# A nanobody against a HigB family toxin

The surface covered by this nanobody combines a helical face, bearing both acidic and nonpolar side chains, with neighboring loops that offer backbone hydrogen bonds and an arginine. It belongs to a HigB family toxin from a type II toxin-antitoxin system of Pasteurellaceae.

Target sequence: MIILGKNKLYAYVKKHPNAKSSIEDWIAIMETVQFKKPQDIKDCFRSVDFLAKNHCIFNISGNNHRLFVKVVYVAGNMIVRWIGTHSEYDKVDFNKLIDKGESNETIN

Starting nanobody: EVQLVESGGGLVQAGGSLRLSCAASGRTSSIISVGWFRQAPGKERTFVARILWNAPNTYYADSVKGRFTISRDNAKNTVYLQMNSLKPEDTAIYYCAAEVKWNGGDEYDYWGQGTQVTVSS

The predicted pose of the binder on its target:
């Protein structure tokens, strides 16, 4: 998969150095695989939450960090939308982020 | 299923070196990462090092960094742990483990039987 928005991951690692190795491993795993459907992600990841419009939430370093992405299966893209701590994750309305992100992507 | 077999353990003097091997068989294409763990008598099992199966990414516990090196030979489906500058506190049973479903790098699905490493002063 091609990862878009890696700058969010690098910025997060700077603030949260304990996530560095797991985020670098997630990047390396994603860059070695091609996912064509949600089941392909389920086959490679023990815990992943699937949301509307091909959005997923990955666990990073067990439950310490959450990574929110949009998957574009036809293009083989992973679009990083948000990353945060578990406590920040509990406060986010991802349905609103999905709706906002989809509107931005469809703007002419 | 994945099967793992460790080898290369033994008795070594402090300051010496050993190379452990972890041979994988079965559904090795499903492996995402391999880790080494160790357990001293009466202690909990602790992390030593890990390597991704399909990438060069490695990670080490602070207690072994600079002394131990994890590596991989894809043609042999084998992961190695090169242990240099061994200390008596490195004495433990060493286990390899395989992760076939990635969970933030913290859980391993298959475990070997272990190989004893004893470091004498």
């Amino acid at each position: 998969m091609i990862i878009l928005g890696k700058n969010k991951l690098y910025a997060y690692v700077k603030k949260h150095p304990n996530a560095k190795s797991s985020i670098e491993d997630w990047i390396a795993i994603m860059e070695t695989v091609q996912f064509k459907k949600p089941q392909d992600i389920k086959d490679c990841f023990r815990s992943v939450d699937f949301l509307a419009k091909n959005h997923c939430i990955f666990n990073i370093s067990g439950n310490n960090h959450r990574l929110f992405v949009k998957v574009v299966y036809v293009a083989g893209n992973m679009i990083v939308r948000w990353i945060g701590t578990h406590s920040e994750y509990d406060k986010v309305d991802f349905n609103k982020l999905i709706d906002k992100g989809e509107s931005n992507e469809t703007i002419n | 299923e994945v099967q793992l077999v460790e080898s290369g353990g033994g008795l070594v003097q402090a300051g010496g070196s050993l190379r452990l091997s972890c041979a994988a068989s079965g559904r090795t294409s499903s492996i995402i990462s391999v880790g080494w763990f160790r357990q001293a008598p009466g202690k909990e099992r602790t992390f030593v090092a890990r390597i991704l199966w399909n990438a060069p990414n490695t990670y080490y516990a602070d207690s072994v960094k600079g002394r131990f090196t994890i590596s991989r030979d894809n043609a042999k489906n084998t992961v190695y742990l090169q242990m240099n500058s061994l200390k008596p506190e490195d004495t433990a049973i060493y286990y390899c483990a395989a992760e076939v479903k990635w969970n933030g790098g913290d859980e391993y699905d298959y475990w070997g039987q272990g190989t004893q490493v004893t470091v004498s002063s």

All structures and binding changes described here were predicted by computation, and none was observed in an experiment. Residues are numbered sequentially along each chain, without an antibody numbering scheme. Each trial made substitutions in the nanobody and was compared with the parent sequence, the best design up to that point.

Trial 1. Tyr59Pro replaced a CDR2 tyrosine that rested against target Ser21. Predicted affinity fell sharply. No reliable binding pose emerged, perhaps because proline removed the aromatic surface and constrained the backbone.

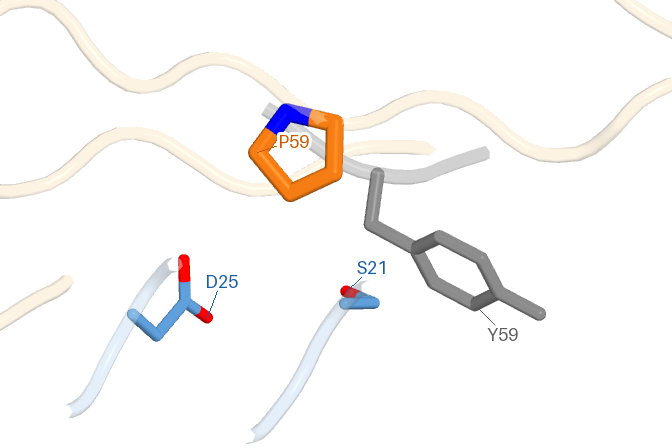
Tyr59Pro near target Ser21 and Asp25, with the old side chain gray, the new one orange and target residues blue. The close-ups each come from a single predicted structure, whose polar contacts are dashed; the text follows the consensus of the predictions, so the two can differ.

Trial 2. Asn57Tyr changed a CDR2 residue that hydrogen-bonded to target Asp25 and the backbone of Glu24. The modelled interaction became much weaker, and the nanobody could not be placed with confidence. A bulky ring probably could not reproduce the short amide's bonds to the helix.

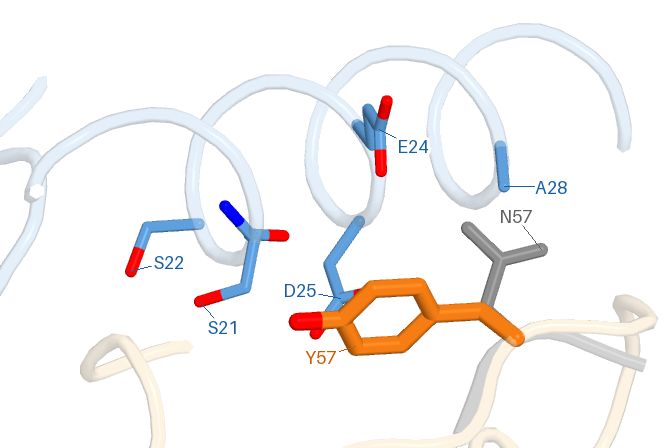
Asn57Tyr, overlaid on the parent pose, near target Glu24, Asp25 and Ala28.

Trial 3. Ser33Met altered a CDR1 residue with no steady target contact, and Asn103Asp a CDR3 residue lying against target Arg46. Computed binding went up, and both were carried forward. Asp103 added a salt bridge to Arg46, the backbone of nanobody Glu107 gained a hydrogen bond to that arginine, and Met33 only grazed target Asp25. Charge pairing is the likelier explanation, although the substitutions were not tested separately.

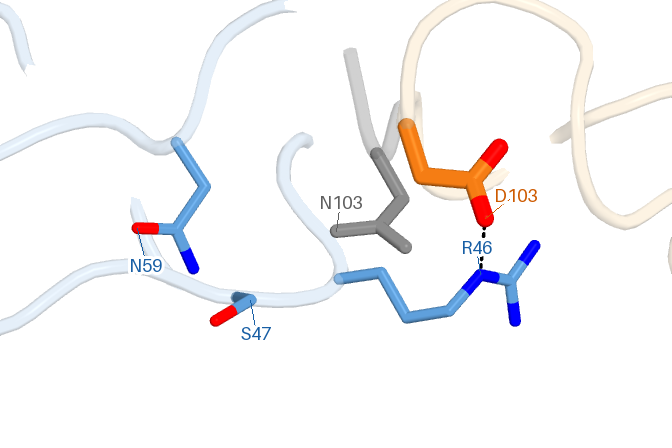
Asn103Asp beside target Arg46, Ser47 and Asn59.

Trial 4. Arg50Ser and Leu52Tyr replaced two CDR2 residues: the arginine formed a salt bridge with target Asp25, and the leucine packed against Asp25 and Ile29. The pair was computed to be strongly unfavorable. No dependable pose remained. Serine cannot supply the positive charge, and tyrosine may have crowded the helix.

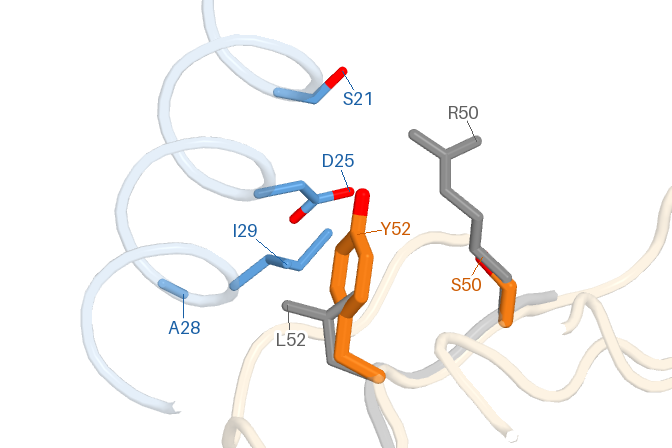
Arg50Ser and Leu52Tyr, overlaid on the parent pose, near target Ser21, Asp25, Ala28 and Ile29.

Trial 5. Asn57Trp replaced the amide bonded to target Glu24 and Asp25, while Asp109Ser replaced a CDR3 salt-bridge partner of target Arg46. Predicted affinity fell steeply, leaving the binding mode uncertain. Polar anchors in two loops had been changed at once, and either could have been responsible.

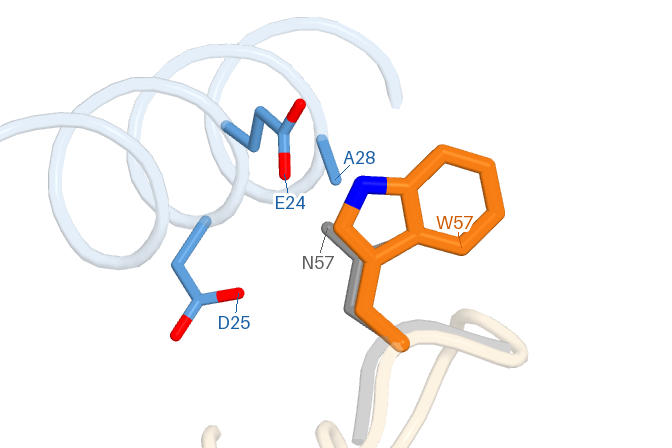
Asn57Trp, overlaid on the parent pose, near target Glu24, Asp25 and Ala28.

Trial 6. Asn57Trp was next paired with Asp109Trp, altering the same links to the target helix and Arg46. Computed binding went far down, without a credible pose. Neither a small nor a large uncharged residue at 109 had worked alongside Trp57, although that shared tryptophan might alone explain both results.

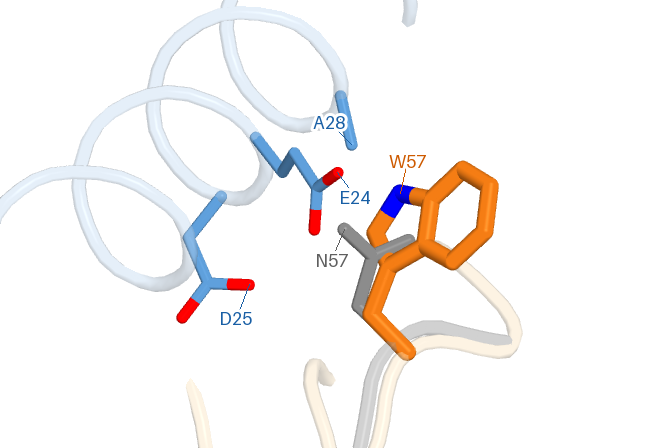
Asn57Trp from the pairing with Asp109Trp, overlaid on the parent pose, near target Glu24, Asp25 and Ala28.

Trial 7. Glu99Asp shortened a CDR3 residue with no steady target contact. Trp102Tyr changed the ring that packed against target Asp25, Trp26, Ile29, Phe45 and Ile60, at a position whose backbone bonded to those of Cys44 and Arg46. The modelled interaction weakened. Asp99 gained a salt bridge to Arg46, and Tyr102 kept the backbone bonds and added one to the Ser22 backbone, but it lost Trp26 and Ile60. Nanobody Leu52 also lost Ile29, and Glu107 its packing and backbone bond with Arg46. The new polar contacts apparently did not repay these losses.

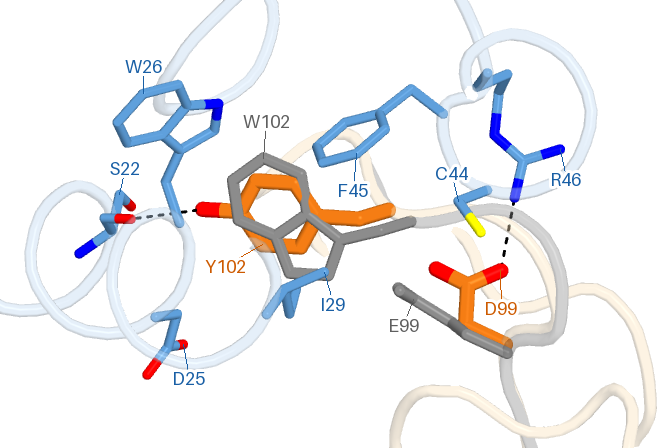
Trp102Tyr and Glu99Asp among target Ser22, Asp25, Trp26, Ile29, Phe45 and Arg46.

Trial 8. Leu52Ser replaced the leucine lying on target Asp25 and Ile29, and Tyr108Ala a CDR3 tyrosine with no steady target contact. Predicted affinity dropped greatly, and no pose was trustworthy. Serine probably left Ile29 poorly covered, though losing the tyrosine could also have unsettled CDR3.

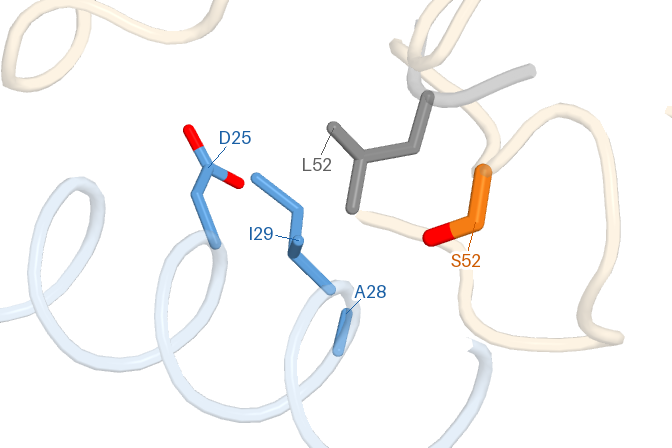
Leu52Ser near target Asp25, Ala28 and Ile29.

Trial 9. Asp106Arg reversed the charge of a CDR3 residue that only brushed target Ser61 and Gly62. It was computed to be favorable and entered the parent sequence. Arg106 packed against Gly62 and formed no salt bridge, suggesting that its long side chain covered this loop better than aspartate had.

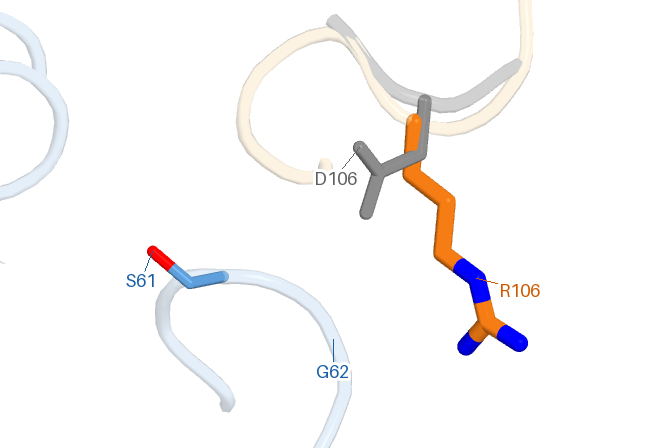
Asp106Arg beside target Ser61 and Gly62.

Trial 10. Glu99Tyr changed a residue in marginal contact with target Arg46, and Asp103Gln one that was salt-bridged to it. The modelled interaction grew far weaker, with no convincing pose. Removing two negative charges near the arginine was a plausible cause, as was the added bulk.

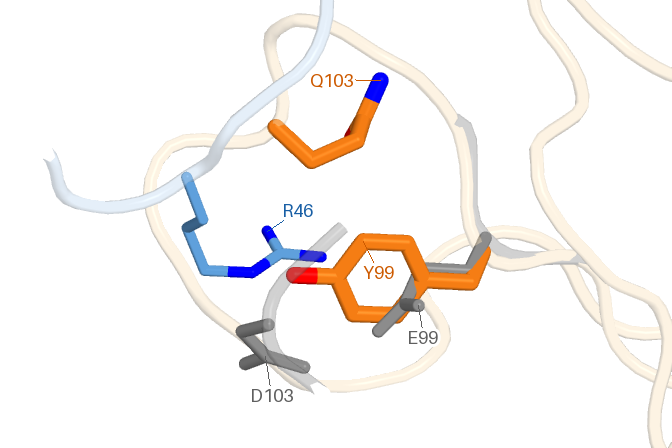
Glu99Tyr and Asp103Gln, overlaid on the parent pose, near target Arg46.

Trial 11. Asn57Leu replaced the hydrogen-bonding partner of target Glu24 and Asp25, and Tyr59Trp enlarged the ring on Ser21. Computed binding went down sharply, and the pose was unresolved. Leucine is close to asparagine in size but has no polar group, hinting that position 57 needed hydrogen bonds as well as compactness.

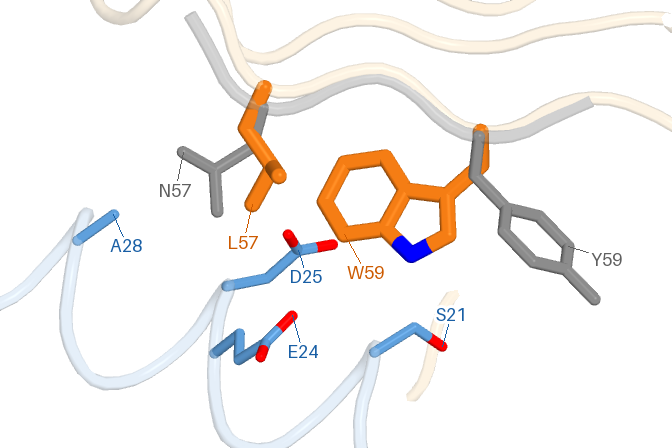
Asn57Leu and Tyr59Trp, overlaid on the parent pose, near target Ser21, Glu24, Asp25 and Ala28.

Trial 12. Tyr59Trp, at the contact with target Ser21, was combined with Val100Tyr, at a CDR3 position that skimmed Asp43 and Cys44. The combination was computed to be highly unfavorable. Both new residues kept the old contacts. Nanobody Lys101 and Trp102 gained some packing, while Asn54 lost its contact with target Thr32. These modest shifts did not explain so large a decline.

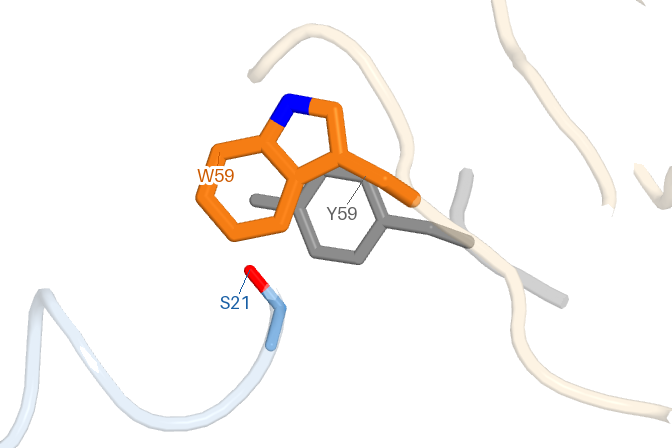
Tyr59Trp beside target Ser21.

Trial 13. Trp102Gln replaced the ring set among target Trp26, Ile29, Phe45 and Ile60, while Glu107Asp shortened a residue that packed and formed a salt bridge with Arg46. Predicted affinity fell a long way, and no reliable complex was obtained. A flexible polar amide probably suited the hydrophobic pocket poorly, and the shorter acid may have added to the loss.

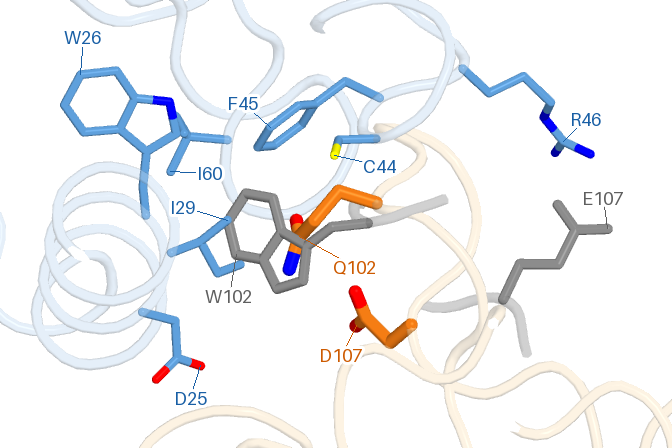
Trp102Gln and Glu107Asp among target Trp26, Ile29, Phe45, Arg46 and Ile60.

Trial 14. Glu99Gln neutralized a residue at the fringe of target Arg46, and Trp102Phe put a smaller ring in the pocket lined by Trp26, Ile29, Phe45 and Ile60. The modelled interaction became stronger, and both substitutions were kept. Phe102 gave up Ile60 but packed on Asp25, Trp26, Ile29 and Phe45 and preserved both backbone bonds, while Gln99 stayed peripheral. Nanobody Arg50 gained a hydrogen bond to target Ser21 and Lys101 packed on Cys44 and Phe45, although Asn54 lost Thr32. A ring without tyrosine's hydroxyl may have suited the pocket, but Gln99 could share the credit.

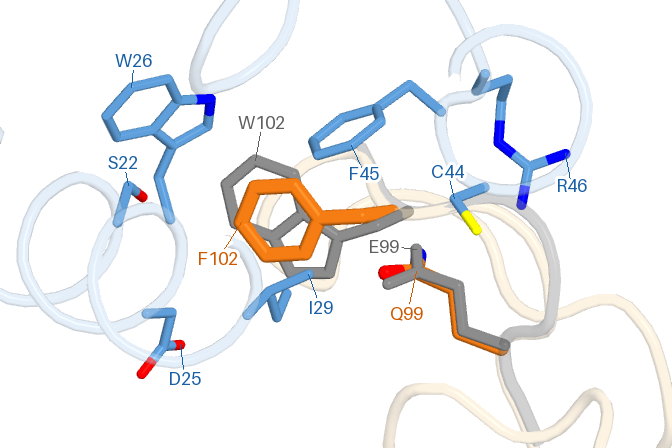
Trp102Phe and Glu99Gln among target Asp25, Trp26, Ile29, Cys44, Phe45 and Arg46.

Trial 15. Leu52Val and Glu107Asp each shortened a side chain, the first packed on target Asp25 and Ile29, the second salt-bridged to Arg46. Computed binding went down. Val52 no longer reached Ile29, and Asp107 still touched Arg46 but lost the salt bridge. Nanobody Met33 gained packing on Asp25, yet reach seemed to matter more, at one position or both.

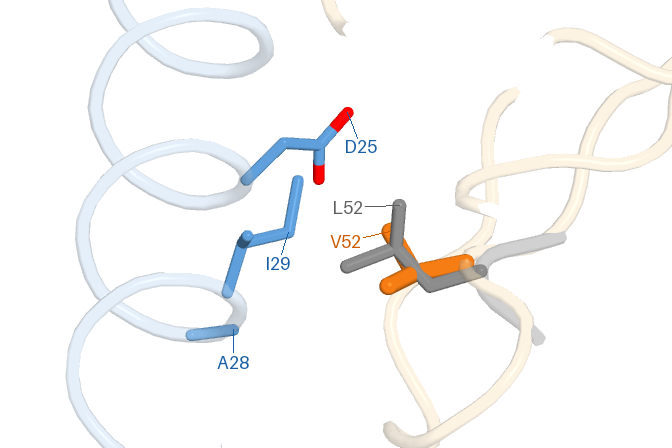
Leu52Val near target Asp25, Ala28 and Ile29.

Trial 16. Arg106Lys changed the residue now lying along target Ser61 and Gly62, and Asp109His a salt-bridge partner of Arg46. Predicted affinity fell. Lys106 retained only Ser61, His109 made no steady contact, and the backbones of nanobody Lys101 and Glu107 lost their bonds to Arg46. A looser hold on that arginine, reduced loop coverage, or both could account for the result.

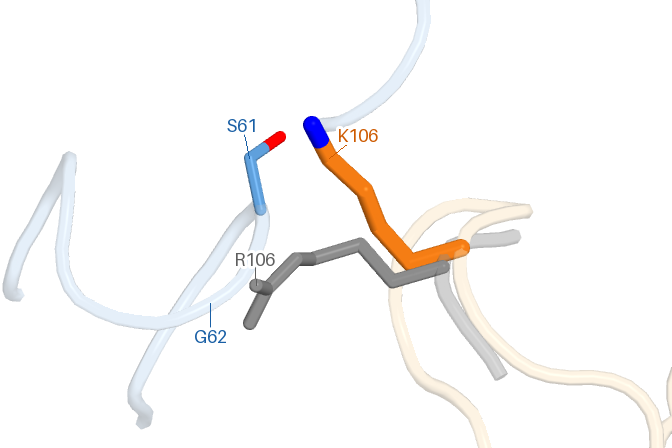
Arg106Lys beside target Ser61 and Gly62.

Trial 17. Asn54Trp in CDR2 and Gly104Ser in CDR3 changed residues that made only glancing contact with target Thr32 and Ser22, respectively. The modelled interaction was much weaker. Trp54 remained marginal, whereas Ser104 packed on target Ile60 and hydrogen-bonded to the backbone at Asn59, Ser61 and Gly62. Meanwhile nanobody Leu52 lost Ile29, Phe102 lost Trp26, and Lys101 lost its backbone bond to Arg46. The new bonds may have come at the price of shifting the central contacts.

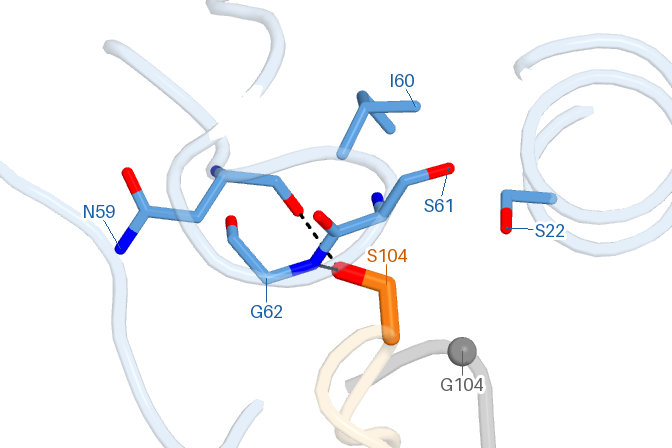
Gly104Ser among target Ser22, Asn59, Ile60, Ser61 and Gly62.

Trial 18. Gln99Leu altered a residue that scarcely met target Arg46, and Asp109Asn neutralized one salt-bridged to it. The pair was computed to be very unfavorable and gave no dependable pose. Since asparagine nearly preserves aspartate's shape, lost charge was a likely factor, though Leu99 may have contributed.

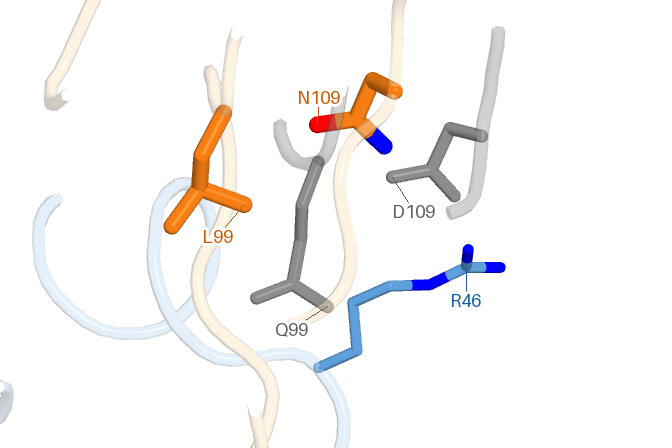
Gln99Leu and Asp109Asn near target Arg46.

The best design was that of trial 14, carrying Ser33Met, Glu99Gln, Trp102Phe, Asn103Asp and Asp106Arg. Its predicted binding was far stronger than that of the starting nanobody, and its interface was modelled with confidence.

Final nanobody: EVQLVESGGGLVQAGGSLRLSCAASGRTSSIIMVGWFRQAPGKERTFVARILWNAPNTYYADSVKGRFTISRDNAKNTVYLQMNSLKPEDTAIYYCAAQVKFDGGREYDYWGQGTQVTVSS

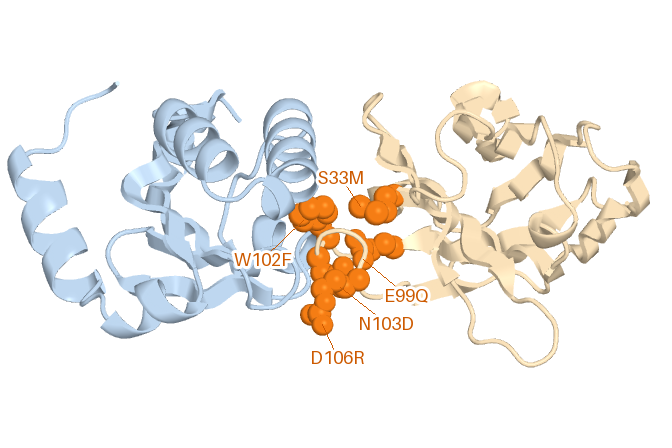
The final complex, with the target pale blue, the nanobody pale orange and side chains that differ from the start as orange spheres.

The predictions favored a nonpolar aromatic ring at nanobody position 102, best phenylalanine among the combinations tried, set against target Trp26, Ile29 and Phe45. Its backbone bonded to target Cys44 and Arg46, with nanobody Lys101 lying along the same stretch. Target Arg46 was best met by acids at 103, 107 and 109, with glutamate's reach at 107, and the Ser61–Gly62 loop by arginine at 106. On the target helix, the favored partners were Arg50 and Asn57 for Asp25, Leu52 for Ile29 and Tyr59 for Ser21.

The predictions disfavored replacing Asn57, resizing Leu52, placing proline at 59 or a polar side chain at 102, and removing the acids salt-bridged to Arg46, although most of this evidence came from paired substitutions. Added hydrogen bonds or salt bridges did not improve computed binding when the packing on Trp26 and Ile29 was lost with them.